The target is an N-acetylmuramoyl-L-alanine amidase family protein from Clostridium butyricum, possibly a single domain of it.

Target sequence: MKTGWHKDSDGKWYSLSQNGAMRTGWFRDNNEKWYLLNNSGAMVTGWIQNGNKWYYLNYDGSMAVDTTVNGYYVNKSGEWE

Starting antibody Fv, numbered sequentially along each chain: VH: EVQLQESGPGLVKPSETLSLTCTVSGFSLTSYSVSWVRQPPGKGLEWLGVMYSDGNTLYNSVFKSRLTISKDNSKNQVSLKLSSVTAADTAVYYCARLARDTGVMDYWGQGTLVTVSS VL: DIVLTQSPDSLAVSLGERATINCRASESVTKSGRNYLHWFQQKPGQPPKLLIYRGSTRASGIPDRFSGSGSRTDFTLTISSLQAEDVAVYYCHQKTPGSRTFGGGTKVEIK

Co-folded model of the target and the binder:
């Protein structure tokens, strides 16, 4: 039974709970950073729209906060404003 | 000192893959993002996609199924591949650097014409 | 995608006269007071060149006869006194997280 972050043979990253359950949705890891796993459990990167708000997930999957990403400011909650 | 230069075959057969390289100097691909834009002869500009400095990509949805952008940071190269080309893909292809603070395309290559013909 | 509609498609202006180019967006390109609309100049046989960014800020080296105004969905590029070197096609461009598009272009010629 695997736990934690795992890169599958499809080249995508997945996160498993201590019980081995695949995580989906927004997840805050032990490093205090937010990640997004899609409905299939795969880690999301890049610009993503969630509701009427936009977020940027870095290449390592972590949500960008309080910074500028190629001319787009994201606030402390990671929201483009 | 900032320069971008597109290169690749000028002629590509229909149904084949168009492959282009943007060679950059005067800046690092780990610090700046690069976009691809094309212009069919006598027509307007079309944004194709971007290679972000962090390695993420974003593609124009019209081309997403056929388009791959990649880079080699150590060679200062950003590559474009467009599969299954038709005559509609005949265009001048440009690469352009994105300013870090504004995200605007502040430096452009001179462009390279690619003709798709039998 | 956000559609940008430029008007007119072409215009002829006498040397020293004002040229006005409009760009209308199908959705707002303004967020938190920031305009994500930019203007490019493309002279014959050359790549595009950045003129105006964020609606109204001139890029480095651009003469002050070029100005941009507007917000949300309606933007204007103005050349206050047209020079011979300003013969070009002008494009508006928007960059929002979900869309990156160009207007169809406006050709400016000397009358």
């Amino acid at each position: 039974m695997k736990t934690g972050w795992h890169k599958d043979s499809d080249g995508k990253w997945y996160s498993l709970s201590q019980n081995g359950a695949m995580r989906t949705g927004w997840f805050r890891d032990n490093n205090e950073k937010w990640y997004l796993l899609n409905n299939s459990g795969a880690m999301v990167t890049g610009w993503i729209q969630n509701g009427n708000k936009w977020y940027y997930l870095n290449y390592d999957g972590s949500m960008a906060v309080d910074t500028t990403v190629n001319g787009y400011y994201v606030n402390k909650s990671g929201e483009w404003e | 000192e900032v320069q971008l230069q597109e290169s690749g075959p000028g002629l590509v057969k229909p149904s084949e893959t168009l492959s282009l390289t943007c060679t950059v100097s005067g800046f690092s691909l780990t610090s700046y993002s690069v976009s691809w834009v094309r212009q069919p002869p006598g027509k307007g500009l079309e944004w194709l996609g971007v290679m972000y400095s962090d390695g993420n990509t974003l593609y124009n949805s019209v081309f997403k199924s056929r388009l791959t952008i990649s880079k080699d940071n150590s060679k200062n190269q950003v590559s474009l591949k467009l599969s299954s080309v038709t005559a509609a893909d005949t265009a001048v292809y440009y690469c352009a650097r994105l300013a870090r603070d504004t995200g605007v395309m502040d430096y452009w290559g001179q462009g390279t014409l690619v003709t798709v013909s039998s | 995608d956000i559609v940008l509609t430029q008007s007119p498609d072409s215009l002829a202006v006498s040397l020293g006269e004002r040229a006005t180019i409009n760009c209308r967006a199908s959705e707002s390109v303004t967020k938190s007071g920031r305009n994500y609309l930019h203007w490019f100049q493309q002279k014959p046989g050359q790549p595009p060149k950045l003129l105006i960014y964020r609606g109204s800020t001139r890029a480095s080296g651009i003469p002050d006869r070029f100005s941009g105004s507007g917000s949300r969905t309606d933007f204007t590029l103005t050349i206050s006194s047209l020079q011979a070197e300003d013969v070009a096609v002008y494009y508006c461009h928007q960059k929002t997280p979900g869309s990156r598009t160009f207007g169809g272009g406006t050709k400016v010629e000397i009358k």

All structures and binding outcomes here come from computational prediction, not from measurement.

## Round 1: heavy 56

Changing heavy Asn56 to Ser greatly reduces predicted binding. This CDR-H2 asparagine hydrogen-bonds to target Thr45, Tyr56 and the Leu57 backbone, and rests against Tyr59. Serine is probably too short to span those partners, though the variant gives no reliable pose to inspect. The starting design remains the current lead.

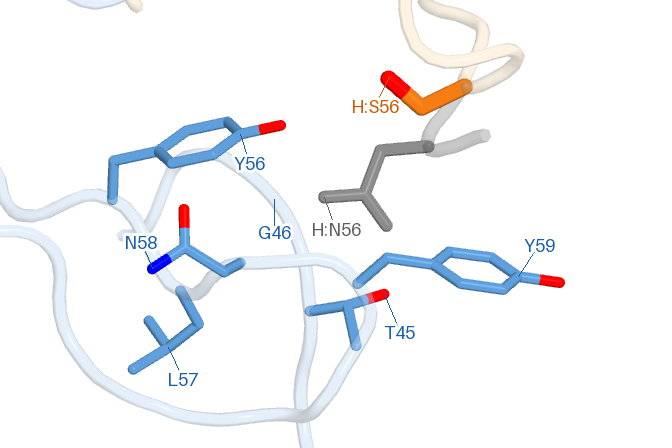
Heavy Asn56 (gray) to Ser (orange), with target residues including Thr45, Tyr56, Leu57 and Tyr59 in blue. Dashes in these pictures mark polar contacts in a single prediction; the text follows the consensus of the predictions, so the two can differ.

## Round 2: light 98

Light Gly98 to Pro comes out behind in the prediction. In CDR-L3, glycine only grazes target Trp54, whereas proline packs against it, and light Arg100 gains contact with target Tyr72. Added contacts do not explain a loss; proline may constrain the loop unfavorably.

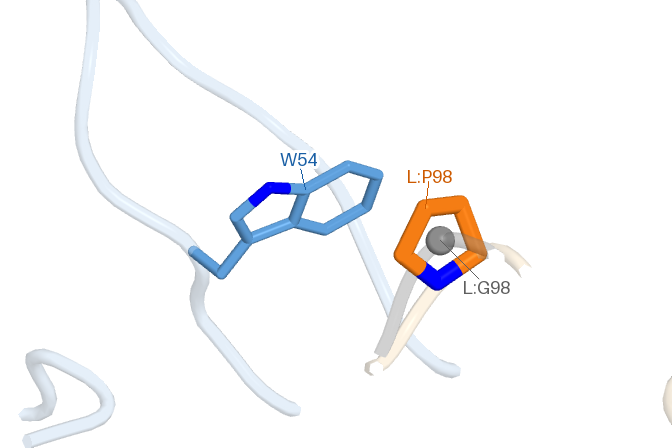
Light Gly98 to Pro beside target Trp54.

## Round 3: heavy 54

Heavy Asp54 to Phe brings a large predicted loss. The CDR-H2 aspartate hydrogen-bonds to target Tyr56 and lies against Tyr59. The variant cannot be placed with confidence, but a phenyl ring could not keep that bond.

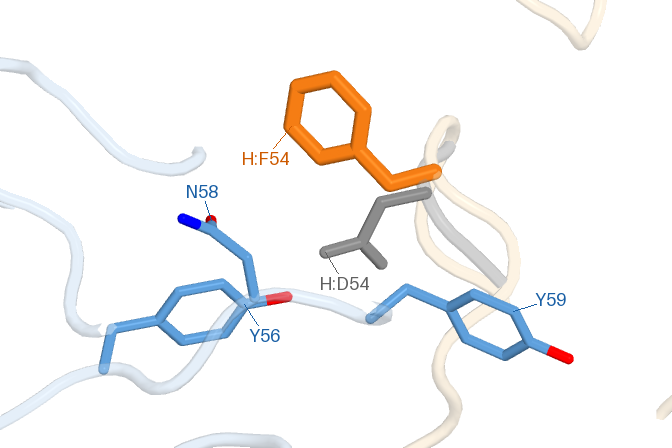
Heavy Asp54 to Phe near target Tyr56, Asn58 and Tyr59.

## Round 4: heavy 56 and 100

With heavy Asn56 to Tyr and heavy Arg100 to Lys, predicted binding is essentially unchanged. Tyrosine trades asparagine's hydrogen bonds for one to the target Trp47 backbone, plus packing against target Gly46 and Tyr56, which may compensate. In CDR-H3, lysine skims the target as arginine did. Neither substitution is kept.

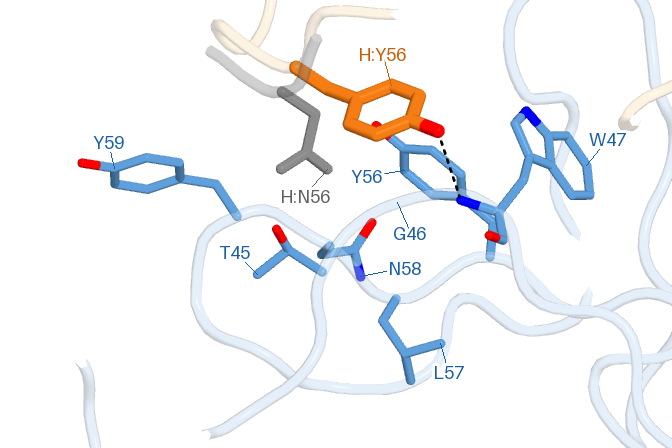
Heavy Asn56 to Tyr among target Thr45, Gly46, Trp47 and Tyr56.

## Round 5: heavy 52 and 102

The calculation strongly disfavors heavy Tyr52 to Pro with heavy Thr102 to Ile. The CDR-H2 tyrosine hydrogen-bonds to target Trp47 and packs against Trp47, Tyr56 and Asn70; proline holds none of these contacts. Heavy 102 stays peripheral, so losing the ring is the likelier cause, although the pair cannot establish that.

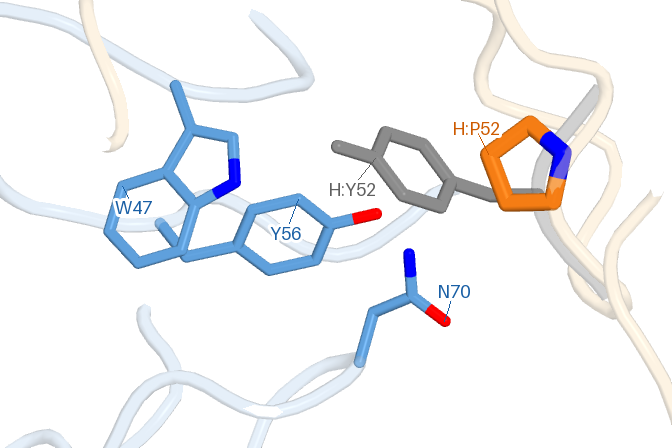
Heavy Tyr52 to Pro with target Trp47, Tyr56 and Asn70.

## Round 6: heavy 54

Heavy Asp54 to Met is expected to hurt badly, and no dependable pose emerges. Methionine is flexible where phenylalanine is rigid, yet both fare poorly, suggesting that target Tyr56 needs a compact hydrogen-bond acceptor here.

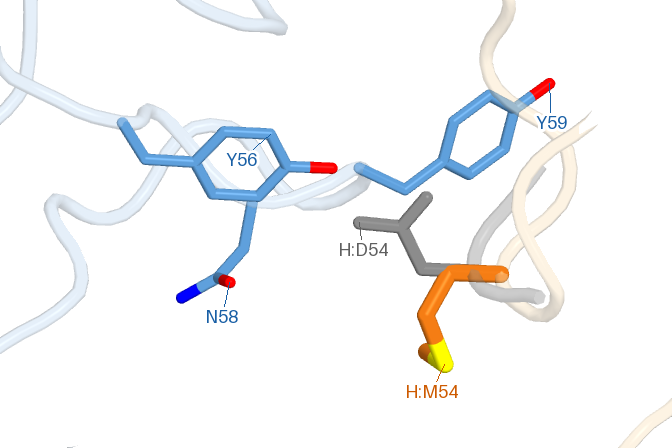
Heavy Asp54 to Met near target Tyr56, Asn58 and Tyr59.

## Round 7: heavy 102 and 103

Heavy Thr102 to Leu with heavy Gly103 to Asp leaves predicted binding about level. Leucine stays at the margin, while aspartate adds packing and a hydrogen bond to target Tyr72. However, the bonds from heavy Ser33 to target Asn70 and from light Tyr36 to target Trp80 disappear, perhaps cancelling the benefit. The current lead stands.

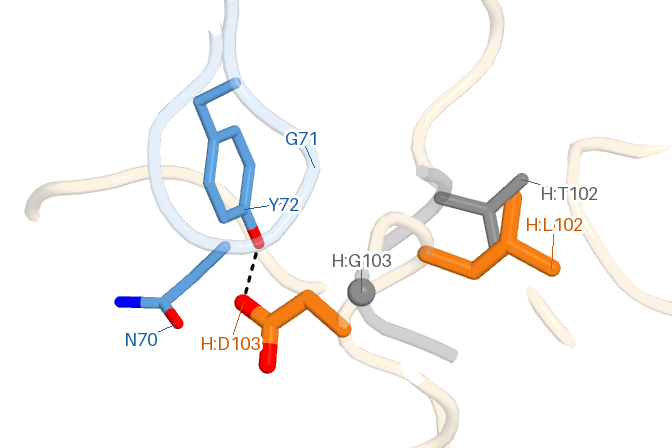
Heavy Thr102 to Leu and Gly103 to Asp beside target Asn70, Gly71 and Tyr72.

## Round 8: heavy 56 and light 95

Heavy Asn56 to Asp with light Lys95 to Pro falls far behind in the prediction. Without a trustworthy pose, either is suspect. Aspartate lacks asparagine's hydrogen-bond donor, and proline could disturb the backbone bond from light 95, in CDR-L3, to target Tyr72.

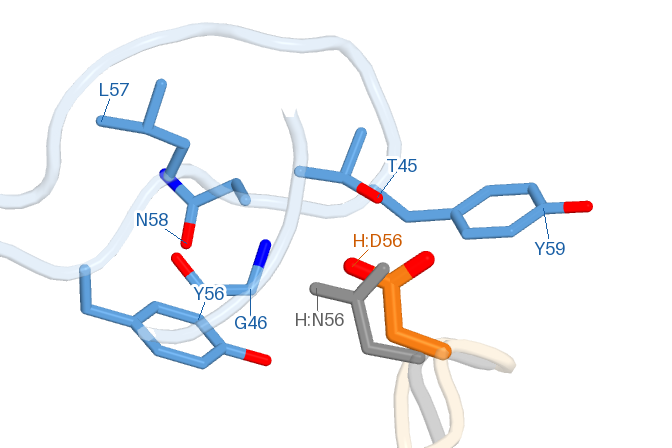
Heavy Asn56 to Asp, overlaid on the current lead's pose, near target Thr45, Tyr56, Leu57 and Tyr59.

## Round 9: light 98

Light Gly98 to Ser is roughly neutral in the calculation and is not adopted. Serine packs against target Trp54, and new hydrogen bonds appear elsewhere to the backbones of target Tyr59 and Asn70. More contacts need not mean stronger predicted binding.

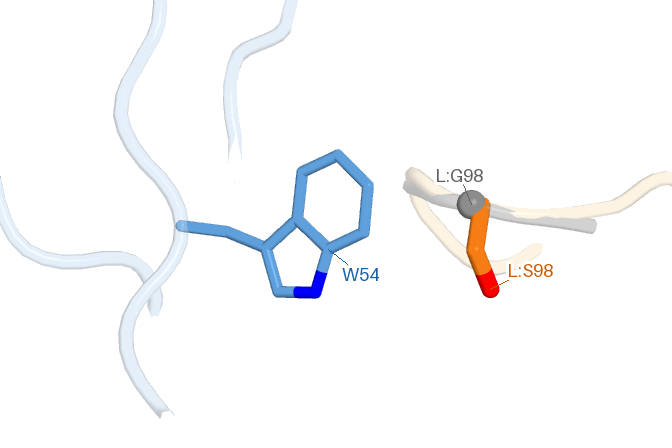
Light Gly98 to Ser beside target Trp54.

## Round 10: light 31 and 98

Together, light Lys31 to Ser and light Gly98 to Trp reduce predicted binding. The CDR-L1 lysine lies against target Trp80 and Glu81; serine reaches only Trp80, possibly giving up a charge attraction. The new tryptophan meets target Trp54 and Trp80, while light Thr96 loses its contact with the latter. Either substitution could be responsible.

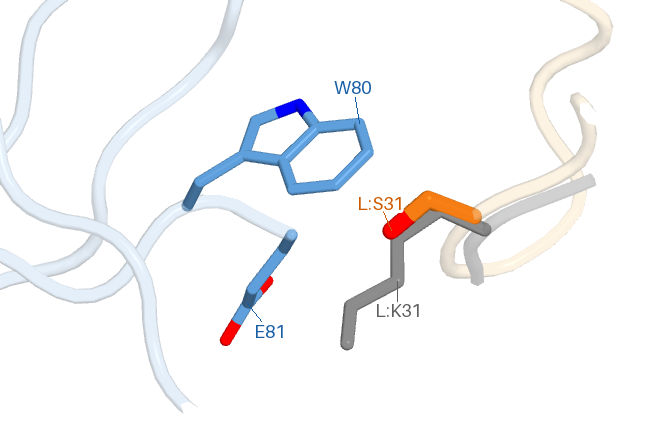
Light Lys31 to Ser with target Trp80 and Glu81.

## Round 11: heavy 52

Heavy Tyr52 to Lys gives a predicted loss. Lysine still packs against target Tyr56 and now hydrogen-bonds to Asn70, but no longer engages Trp47. As in round 5, this aromatic patch seems to prefer a ring with a polar tip.

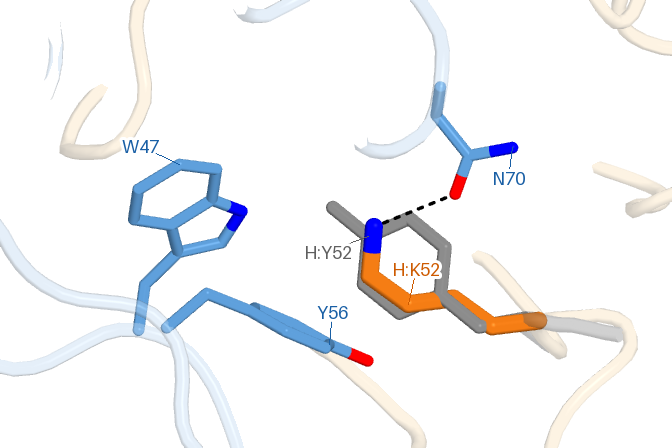
Heavy Tyr52 to Lys with target Trp47, Tyr56 and Asn70.

## Round 12: heavy 55 and light 97

Heavy Gly55 to Ser with light Pro97 to Ile is disfavored by the calculation. Isoleucine touches the same target rings as proline: Trp47, Trp54, Tyr72 and Trp80. Serine remains marginal, but its neighbors, heavy Asp54 and Asn56, lose their packing against target Tyr59. Glycine and proline both influence backbone shape, so either loop may have shifted. The starting design is still the current lead.

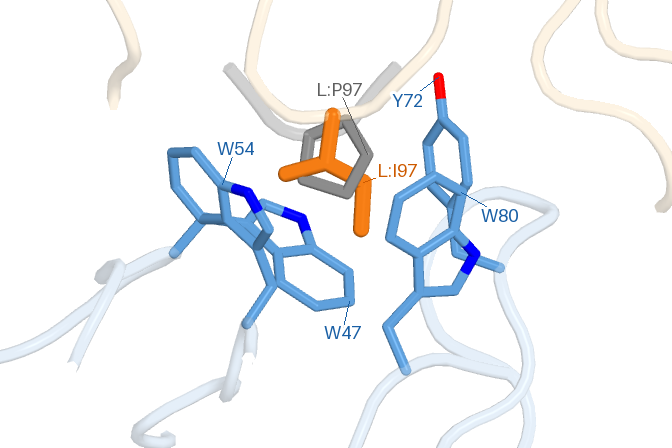
Light Pro97 to Ile among target Trp47, Trp54, Tyr72 and Trp80.

## Round 13: heavy 100 and light 95

Heavy Arg100 to Lys with light Lys95 to His improves predicted binding, and this variant becomes the current lead. Histidine keeps the backbone bond to target Tyr72 and adds packing and a side-chain hydrogen bond to it. Heavy Lys100 bonds backbone to backbone with target Gly71. Because that lysine was also in round 4's neutral pair, histidine seems the likelier contributor, though neither is tested alone.

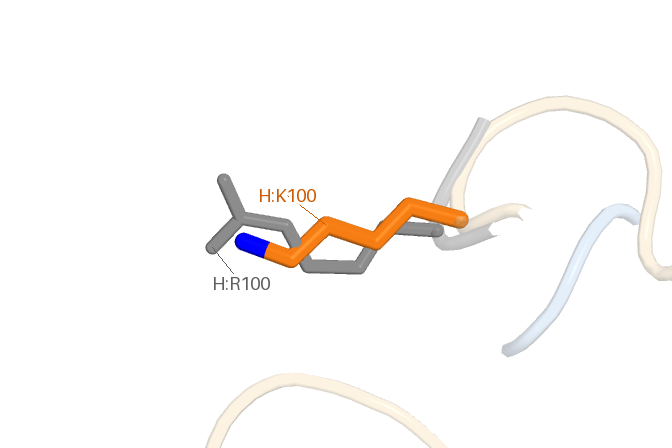
Heavy Arg100 to Lys, with no target residue near enough to draw.

## Round 14: heavy 101 and light 96

Heavy Asp101 to Tyr with light Thr96 to Asn is expected to hurt. Heavy 101 hardly reaches the target in either form. Light 96 loses its backbone bond to target Tyr72 and its packing against Trp80, and the bond from heavy Lys100 to target Gly71 also goes. The pair is dropped.

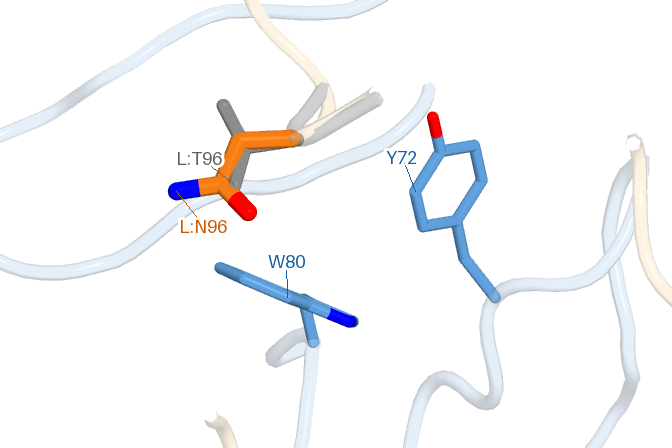
Light Thr96 to Asn near target Tyr72 and Trp80.

## Round 15: heavy 53 and light 98

Heavy Ser53 to Tyr with light Gly98 to Lys yields a predicted gain, and both join the current lead. Where serine made no lasting contact, tyrosine reaches target Val69 and Asn70, and neighboring heavy Tyr52 engages the target more fully. Lysine lies against target Trp54, but so did proline, serine and tryptophan without a gain, so that contact alone is an unlikely explanation. Light Thr96 no longer packs against target Trp80.

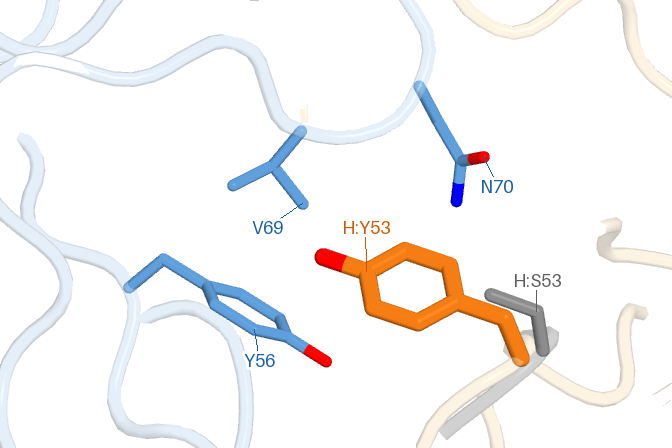
Heavy Ser53 to Tyr with target Tyr56, Val69 and Asn70.

## Round 16: light 96

Light Thr96 to Asn, now alone, comes out ahead in the prediction and is kept. Both residues make the same backbone bond to target Tyr72, so the contacts leave the gain unexplained. Round 14's loss may have come from heavy Tyr101, or from the different background, in which threonine still had packing to lose.

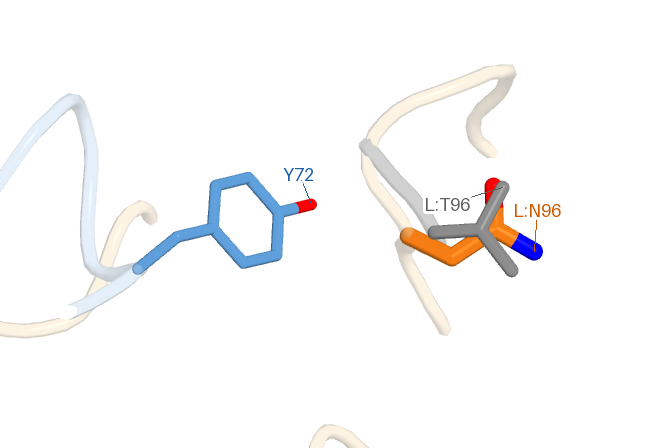
Light Thr96 to Asn beside target Tyr72.

## What the predictions favor

The best design comes from round 16 and carries heavy Ser53 to Tyr and Arg100 to Lys, with light Lys95 to His, Thr96 to Asn and Gly98 to Lys. Its predicted binding is greatly improved over the start, and its interface is modelled with confidence.

Final sequence: VH: EVQLQESGPGLVKPSETLSLTCTVSGFSLTSYSVSWVRQPPGKGLEWLGVMYYDGNTLYNSVFKSRLTISKDNSKNQVSLKLSSVTAADTAVYYCARLAKDTGVMDYWGQGTLVTVSS VL: DIVLTQSPDSLAVSLGERATINCRASESVTKSGRNYLHWFQQKPGQPPKLLIYRGSTRASGIPDRFSGSGSRTDFTLTISSLQAEDVAVYYCHQHNPKSRTFGGGTKVEIK

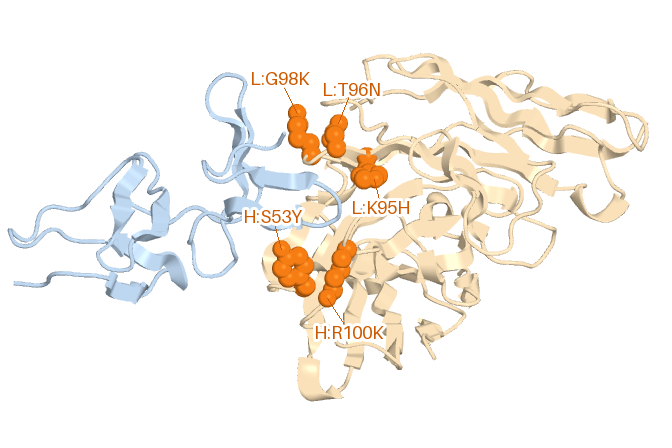
The whole complex, with the target pale blue, the binder pale orange and substituted side chains as orange spheres.

Against this aromatic-rich surface, the predictions favor ring packing combined with well-placed hydrogen bonds. In CDR-H2, that means heavy Tyr52 against target Trp47, and polar heavy Asp54 and Asn56 around target Tyr56, although tyrosine appears tolerable at heavy 56. On the light chain, they favor His95 and Asn96 at target Tyr72, Pro97 among the target's rings, and Lys31 and Tyr36 beside target Trp80. Light His95 is supported only together with heavy Lys100, and heavy Tyr53 only together with light Lys98.

The predictions disfavor hydrophobic residues at heavy 54, serine at heavy 56, loss of the ring at heavy 52 and new prolines in the contacting loops. A substitution from a disfavored pair can still deserve a test of its own.